# Antibody Fv substitutions against a post-transcriptional regulator from Bacilli

The target was a post-transcriptional regulator from Bacilli, possibly a single domain of the full protein. Its site was largely helical, with a hydrophobic patch bordered by charged and polar side chains.

Target sequence: MVEERPIDEWRNKVEPVLLSKKREFEMFGYRGISCDDIWKCLKEKVWKHKRHFRLHEVVQDIFHLKIHTYMDYLSVNSLNKASKTKDDLMASIQAVMHQEKELKE

Starting Fv: VH: QVQLVQSGAEVKKPGASVKVSCRASGYSLTNDIISWVRQAPGQGLEWMGWIFAGGGLSDYSQKLQGRVTMTTDTSTNTVYMELRTLQSDDTAVYYCARSPSSSGDDDDGYGLPVWGQGTTVTVSS VL: DVVMTQSPLSLPVTLGQPASISCRSSQSLLASNGNTYLNWFQQGPGQSPRRLIYKVSNRASGVPDRFSGSGSGTDFTLKISRVEAEDVGVYYCMQQSHNPATFGGGTKVEIK

Predicted starting complex, target first:
């Protein structure tokens, strides 16, 4: 009987497949990729409309995750990080302005 | 190019075991799923199971569960399929077939693009 | 298990004429990722199967353009626009959308 499970229940079982995909992406010249990064990419780019999966579906999707799909995922994450960095910059500017006001007092 | 070379023909008696090898040349198996498919005389193709050759994961047809084991030897770039407690209806040609991982722009890794030459296993008294 | 039904079981053809093989599945082969994992193979006499078509309509490298695949859902077709002598053999469809992978019963193509 083929069992469907929530996606995260497969995570540990498919670790060897994720490691293989990670090494494949590293052969394309990318560094600093973790299995969790690949897993998050799959959940956001491939599995966003379904919650339960069979083992063969998970393995198939890992096997056929394309580098361009992963790069698209990184681009979205980079924009999100840039937005957070802008917030941090605004906080720094506000702190400088506050410090200048105190000196005039 | 990429080839899968299987071990030679085997003649076995009922109750015995057979272990068929499938060796890859031209690339490393570590990013592959190897499927085993058999074909009884005059019959169609029957899927037996698959093994991720990078290790740690396999799945077998329910019909053969308990009688089949698939293993990998990465040092020799070889996958093995062992079928135990052989019966006369296990007489068949046994094929290994490759499903590589694919990360590039091409889709050439789908299906079973590469097959071994087959290994005839005959089970008779 | 997903049952794959091919028709016809035997297909005698005249050289240079078109041939068409039907494959039906007992369940939709559309996967949740949007792909349809329906493949076609040719097995010549005494030979291993050879992949012709993957994901419904994509020709494998080295396969002549007289071979084409089409279909969706549960109904699929392999066409040979002009049969040549080398096209004899048994053709199988196979699905990988569901586990276990399953094959059709085969269609024997022969020259009349």
């Amino acid at each position: 009987m083929v069992e469907e499970r929530p996606i995260d229940e497969w995570r540990n079982k498919v670790e060897p497949v994720l490691l293989s995909k990670k090494r494949e992406f590293e052969m394309f010249g990318y560094r600093g990729i973790s299995c969790d990064d690949i897993w998050k990419c799959l959940k956001e780019k491939v599995w966003k409309h379904k919650r339960h999966f069979r083992l063969h579906e998970v393995v198939q999707d890992i096997f056929h995750l394309k580098i361009h799909t992963y790069m698209d995922y990184l681009s979205v994450n980079s924009l999100n990080k840039a937005s957070k960095t802008k917030d941090d910059l605004m906080a720094s500017i506000q702190a400088v302005m506050h410090q200048e006001k105190e000196l005039k007092e | 190019q990429v080839q899968l070379v299987q071990s030679g023909a085997e003649v076995k008696k009922p109750g015995a075991s057979v272990k068929v090898s499938c060796r890859a040349s031209g690339y490393s198996l570590t990013n592959d799923i190897i499927s085993w498919v058999r074909q009884a005389p005059g019959q169609g193709l029957e899927w037996m199971g698959w093994i991720f050759a990078g290790g740690g994961l396999s799945d077998y047809s329910q019909k053969l569960q308990g009688r089949v084991t698939m293993t990998t030897d990465t040092s020799t770039n070889t996958v093995y399929m062992e079928l135990r407690t052989l019966q006369s209806d296990d007489t068949a040609v046994y094929y290994c077939a490759r499903s590589p991982s694919s990360s590039g722009d091409d889709d050439d890794g789908y299906g079973l693009p590469v097959w071994g030459q087959g290994t005839t296993v005959t089970v008779s008294s | 298990d997903v049952v794959m039904t091919q028709s016809p079981l035997s297909l005698p053809v005249t050289l240079g004429q078109p041939a068409s093989i039907s494959c039906r599945s007992s369940q939709s082969l559309l996967a949740s990722n949007g792909n349809t994992y329906l493949n076609w193979f040719q097995q010549g006499p005494g030979q291993s199967p050879r992949r012709l078509i993957y994901k419904v309509s994509n020709r494998a490298s080295g396969v002549p353009d007289r071979f084409s695949g089409s279909g969706s859902g549960t109904d699929f077709t392999l066409k040979i626009s002009r049969v040549e002598a080398e096209d004899v053999g048994v053709y199988y469809c196979m699905q990988q959308s569901h586990n276990p992978a399953t094959f059709g019963g085969g269609t024997k193509v022969e020259i009349k």

Residues were numbered sequentially along each chain; antibody positions are marked heavy or light. All structures and binding outcomes were computational predictions, not experimental measurements.

In the starting model, heavy I33, W50, F52 and L57 covered the patch formed by target P16, V17, L55, V59 and F63. Heavy S101, S102 and S103 in CDR-H3 made hydrogen bonds around target K21, E24 and K66, and the light chain met target K50, H56, Q60 and D61. Each design was compared with the parent sequence, the best obtained up to that point.

## Design 1

Heavy D106->Q/Y110->K, in CDR-H3, scored below the parent sequence. Heavy Q106 touched target K104 but lacked the aspartate's backbone hydrogen bond to target K66, and the salt bridge from heavy D107 to K66 also disappeared. Heavy K110 kept the tyrosine's contact with target H64 but put a positive charge near K66. Repulsion may have contributed, although neither substitution was tested alone.

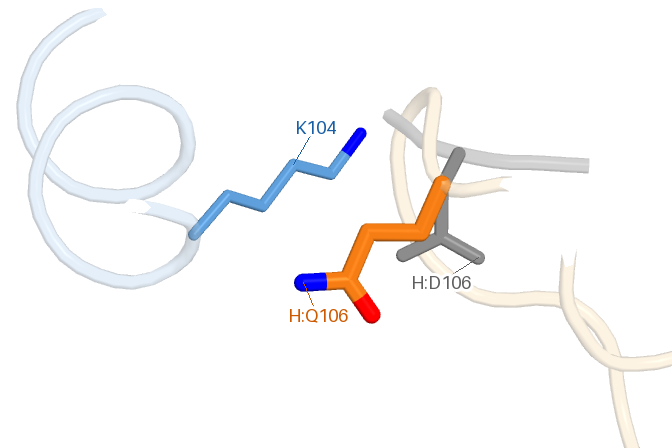
Heavy D106->Q near target K104, with the old side chain in gray, the new one in orange and the target in blue. Here and below, any dashes link polar atoms that lie close in one sampled model; the description keeps to bonds found in a majority of the models.

## Design 2

The calculation strongly disfavored heavy G109->Q/Y110->H, which yielded no reliable binding pose. In the parent, heavy Y110 had rested against target H64 while heavy G109 grazed it. Losing glycine's flexibility or shrinking the aromatic ring could have unsettled this part of CDR-H3.

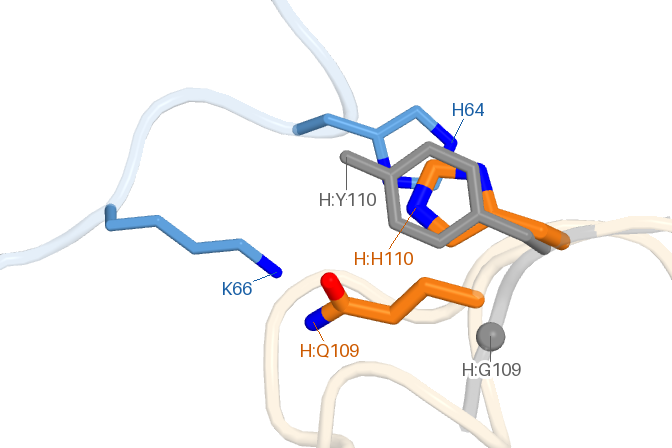
Heavy G109->Q/Y110->H laid onto the parent pose, with target H64 and K66.

## Design 3

Heavy T30->E/light N99->T gave a large predicted loss, and the Fv could not be placed with confidence. Heavy T30 in CDR-H1 had only brushed target S20, and light N99 in CDR-L3 had lain against target H56. These modest contacts did not explain the size of the effect.

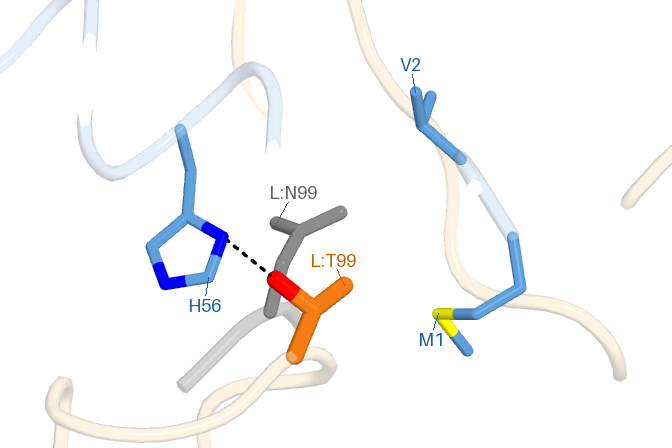
Light N99->T with target M1, V2 and H56.

## Design 4

Heavy D106->N/light N33->T was computed to be highly unfavorable, with no dependable model of the complex. Heavy D106 had bonded to target K66 through its backbone, and light N33 in CDR-L1 had hydrogen-bonded to target D61. The shorter threonine may have failed to reach D61, but the design also removed a negative charge near K66.

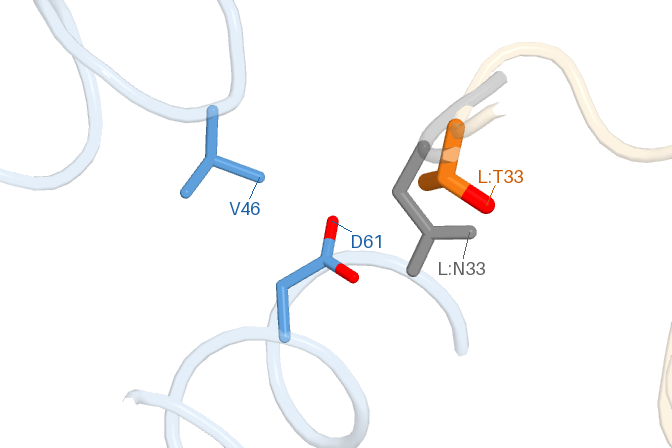
Light N33->T laid onto the parent pose, with target V46 and D61.

## Design 5

Heavy L57->I/light N99->Q was favored by the calculation and became the parent sequence. In CDR-H2, heavy I57 retained leucine's contacts with target K13 and L55 and added P16. Light Q99, a methylene longer than asparagine, stayed against target H56 and also reached V2. Both conservative substitutions thus extended the contact surface, and either could have produced the gain.

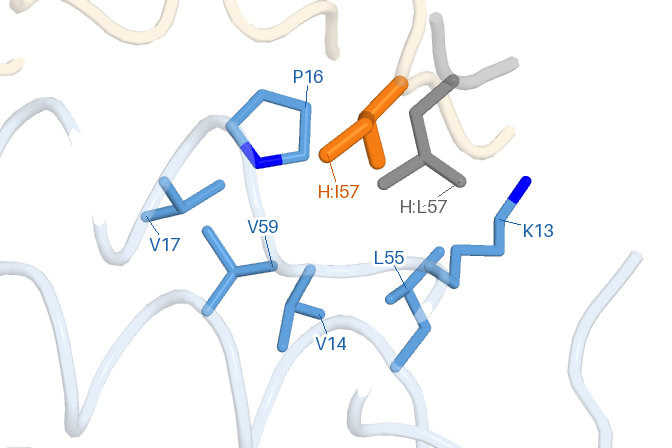
Heavy L57->I among target K13, V14, P16, V17, L55 and V59.

## Design 6

Heavy G109->I/light Y37->W scored far below the parent sequence, and its pose was uncertain. Light Y37 in CDR-L1 had sat against target Q60, with heavy G109 at the edge of target H64. Both replacements added bulk, suggesting crowding. As in design 2, the effect of replacing the glycine could not be separated from that of the accompanying substitution.

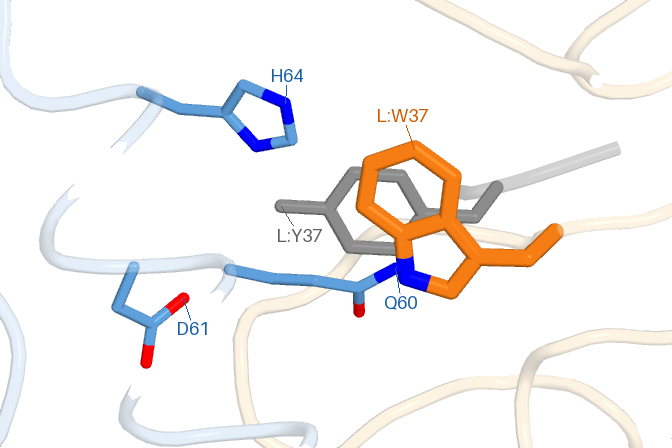
Light Y37->W beside target Q60, D61 and H64.

## Design 7

A large loss was predicted for heavy W50->E/D59->Y in CDR-H2, and no convincing complex emerged. Heavy W50 had spanned target L55, H56 and V59, whereas heavy D59 had scarcely met L55. Trading a broad indole for a carboxylate on a hydrophobic surface was the likelier cause, though it was not isolated.

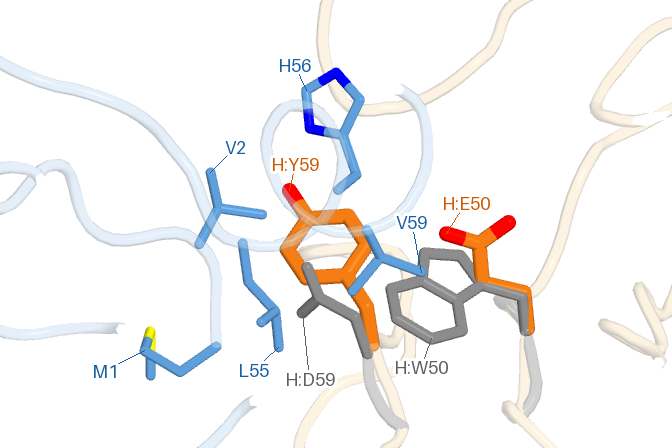
Heavy W50->E/D59->Y laid onto the parent pose, with target M1, V2, L55, H56 and V59.

## Design 8

Heavy S101->K was strongly disfavored by the calculation. The serine had hydrogen-bonded to target K21, E24 and the backbone of F63. Lysine instead formed a salt bridge with E24 and hydrogen bonds with target S20. Meanwhile, heavy S102 lost its backbone bonds to K21 and F63, and heavy I33 lost contact with target V59. The new ion pair apparently could not repay the disruption of a network suited to a small hydroxyl side chain.

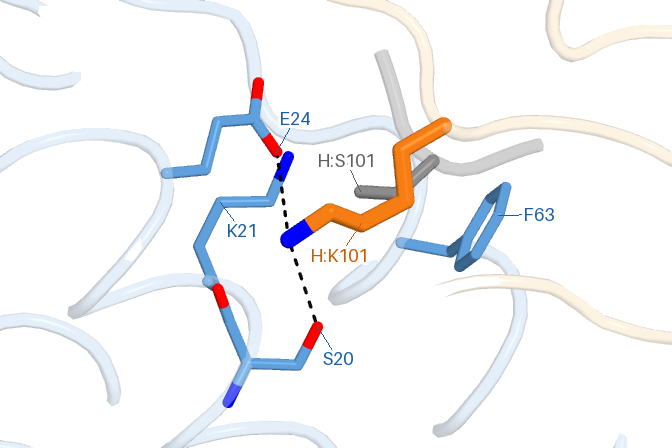
Heavy S101->K with target S20, K21, E24 and F63.

## Design 9

Heavy D106->S was computed to be favorable and was carried forward. In the current parent, the aspartate had only marginal contact with target K66, whereas serine formed a backbone hydrogen bond to it. The smaller, neutral residue may have let the loop settle more easily. The contacts gave only a partial explanation, since heavy I57 lost target K13 and P16, and heavy S103 lost its backbone bond to target E24.

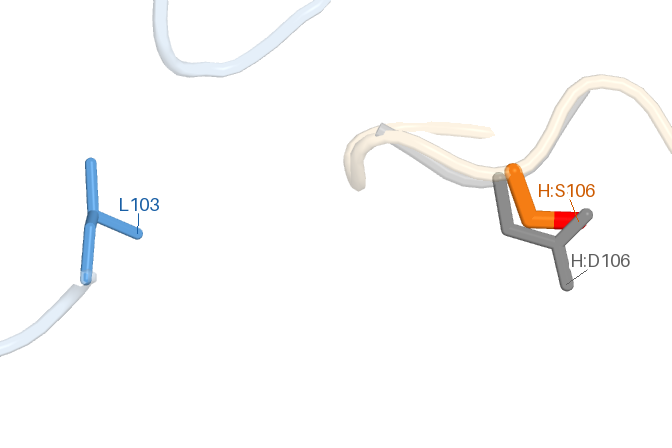
Heavy D106->S near target L103.

## Design 10

Heavy S58->H/S102->Y scored far below the parent sequence. Heavy position 58 in CDR-H2 remained at the fringe of target L55. Heavy Y102 made only glancing contacts, forfeiting serine's hydrogen bonds to target K21, F63 and K66, and heavy S101 lost its bonds to target K21 and E24. The ring was probably too large for this space, and new bonds from heavy G109 and light Y37 to target H64 did not compensate.

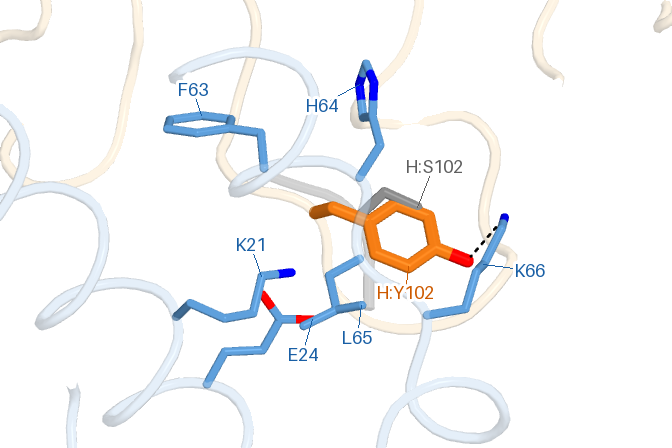
Heavy S102->Y with target K21, E24, F63, H64, L65 and K66.

## Design 11

Heavy G55->A produced a large predicted loss and left the binding mode unresolved. This CDR-H2 glycine had made only faint contact with target P16. An added methyl group may have crowded the proline, or the turn may have required backbone angles that suit glycine.

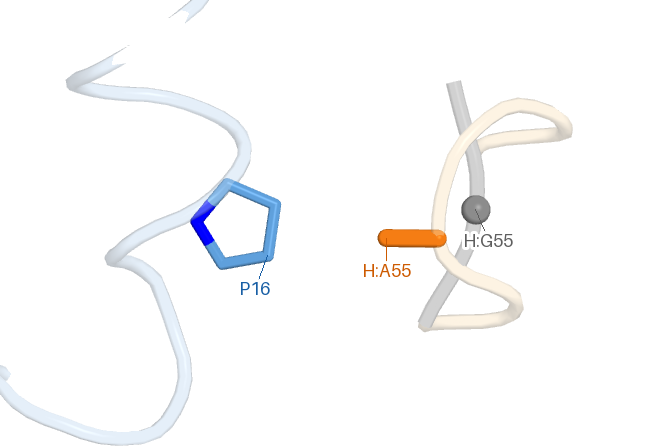
Heavy G55->A beside target P16.

## Design 12

Heavy G56->D/G104->L scored above the parent sequence and replaced it. Heavy position 56 in CDR-H2 had no persistent target contact before or after. In CDR-H3, heavy G104 had merely skimmed target F28 and K66, while leucine lay against the F28 ring and bonded to K66 through its backbone. Heavy D105 gained a hydrogen bond to target H68, and heavy I57 again touched target P16. However, heavy S106 lost its K66 bond and heavy D107 approached the like-charged target E24. Covering F28 plausibly helped, although the leucine was not tested alone.

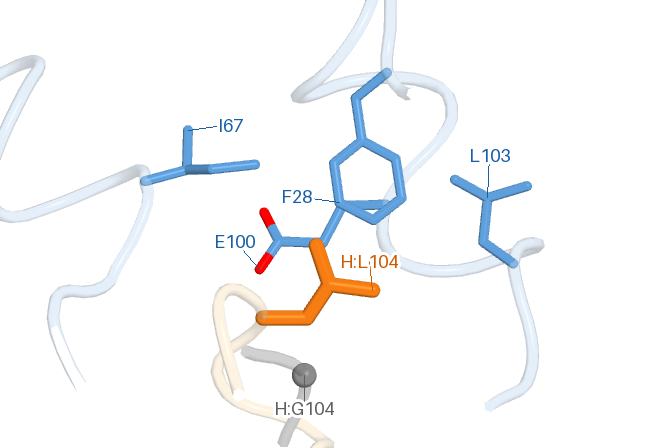
Heavy G104->L with target F28, I67, E100 and L103.

## Design 13

Light S97->G was computed to be roughly neutral and was not retained. Both residues made minimal contact with target H56, suggesting that this CDR-L3 side chain contributed little. Light S32 lost its contact with target K50 at no evident cost.

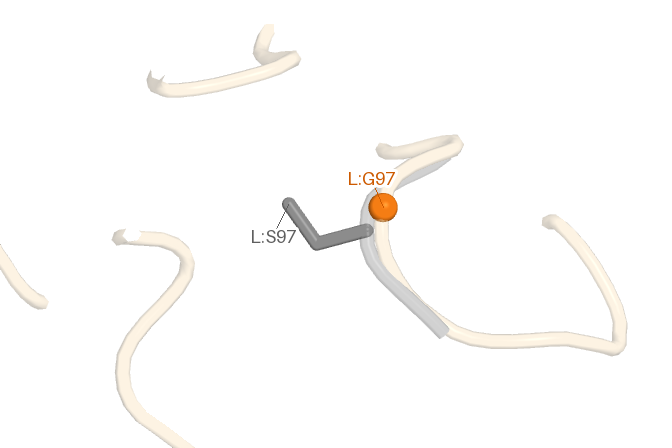
Light S97->G, with no target residue close enough to be drawn.

## Design 14

The calculation disfavored heavy S103->D by a wide margin. Serine had hydrogen-bonded to target K21 and E24, touched F25 and paired backbones with I67. Aspartate kept only slight contact with target E24 and F28, and heavy S102 and L104 lost their bonds to target K66. A carboxylate in place of a hydrogen-bond donor was probably repelled by E24, shifting the loop.

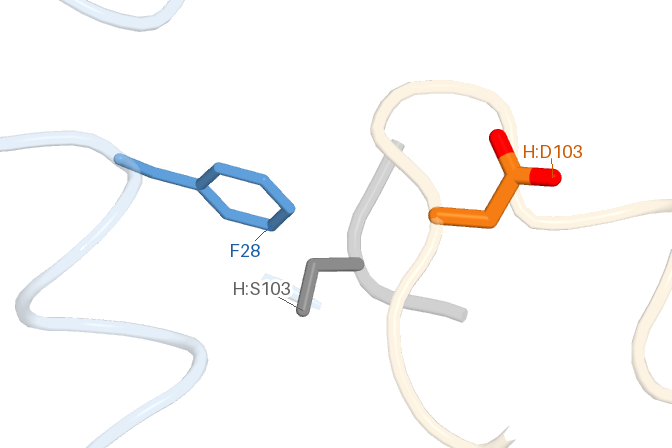
Heavy S103->D near target F28, with the parent laid onto the new pose.

## Design 15

Heavy D32->I/S102->K was computed to be strongly unfavorable. In CDR-H1, heavy I32 lost the aspartate's slight contact with target F63. Heavy K102 met target S20 and E24, giving up serine's bonds to target K21, F63, H64 and K66, and heavy S101 lost its hydrogen bonds too. The resemblance to design 10 suggested that heavy position 102 had little room, although both designs carried a second substitution.

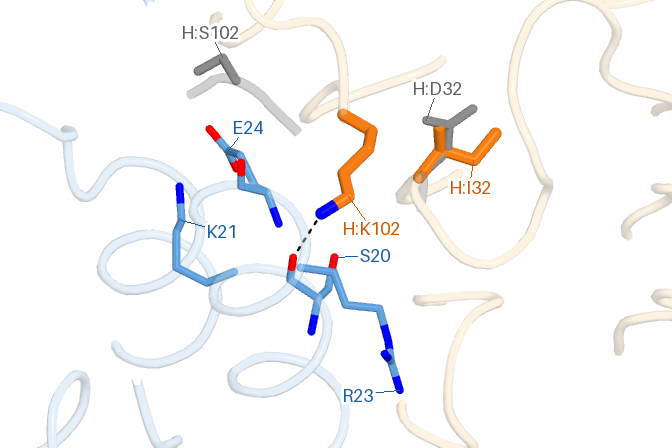
Heavy D32->I/S102->K with target S20, K21, R23 and E24, the parent laid onto the new pose.

## Final design

Design 12 was the best overall, combining heavy G56->D/L57->I/G104->L/D106->S with light N99->Q. It scored far above the starting Fv, and its interface was predicted with confidence.

Final Fv: VH: QVQLVQSGAEVKKPGASVKVSCRASGYSLTNDIISWVRQAPGQGLEWMGWIFAGGDISDYSQKLQGRVTMTTDTSTNTVYMELRTLQSDDTAVYYCARSPSSSLDSDDGYGLPVWGQGTTVTVSS VL: DVVMTQSPLSLPVTLGQPASISCRSSQSLLASNGNTYLNWFQQGPGQSPRRLIYKVSNRASGVPDRFSGSGSGTDFTLKISRVEAEDVGVYYCMQQSHQPATFGGGTKVEIK

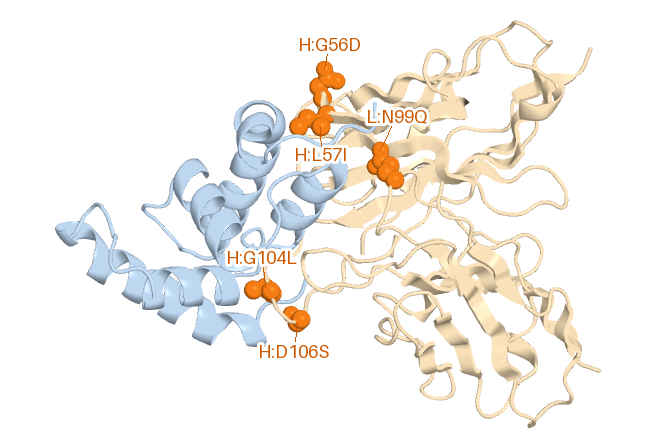
The final complex, with the target in pale blue, the Fv in pale orange and the substituted side chains as orange spheres.

## What the predictions favored

The preferred binder covered the target's hydrophobic patch with aromatic and aliphatic residues at heavy 33, 50, 52 and 57. Small hydroxyl side chains at heavy 101 to 103 supported side-chain and backbone bonds to target K21, E24, F63, K66 and I67. Serine was preferred over aspartate at heavy 106. Leucine at heavy 104 against target F28 and glutamine at light 99 against target H56 each belonged to a favorable pair.

The predictions argued against bulk at heavy 101 or 102, even when it supplied a salt bridge, against an acid at heavy 103, and against enlarging heavy G55. With less certainty, because the evidence came from paired substitutions, they also favored keeping heavy W50, G109 and Y110 and light N33 and Y37, and avoiding positive charge beside target K66.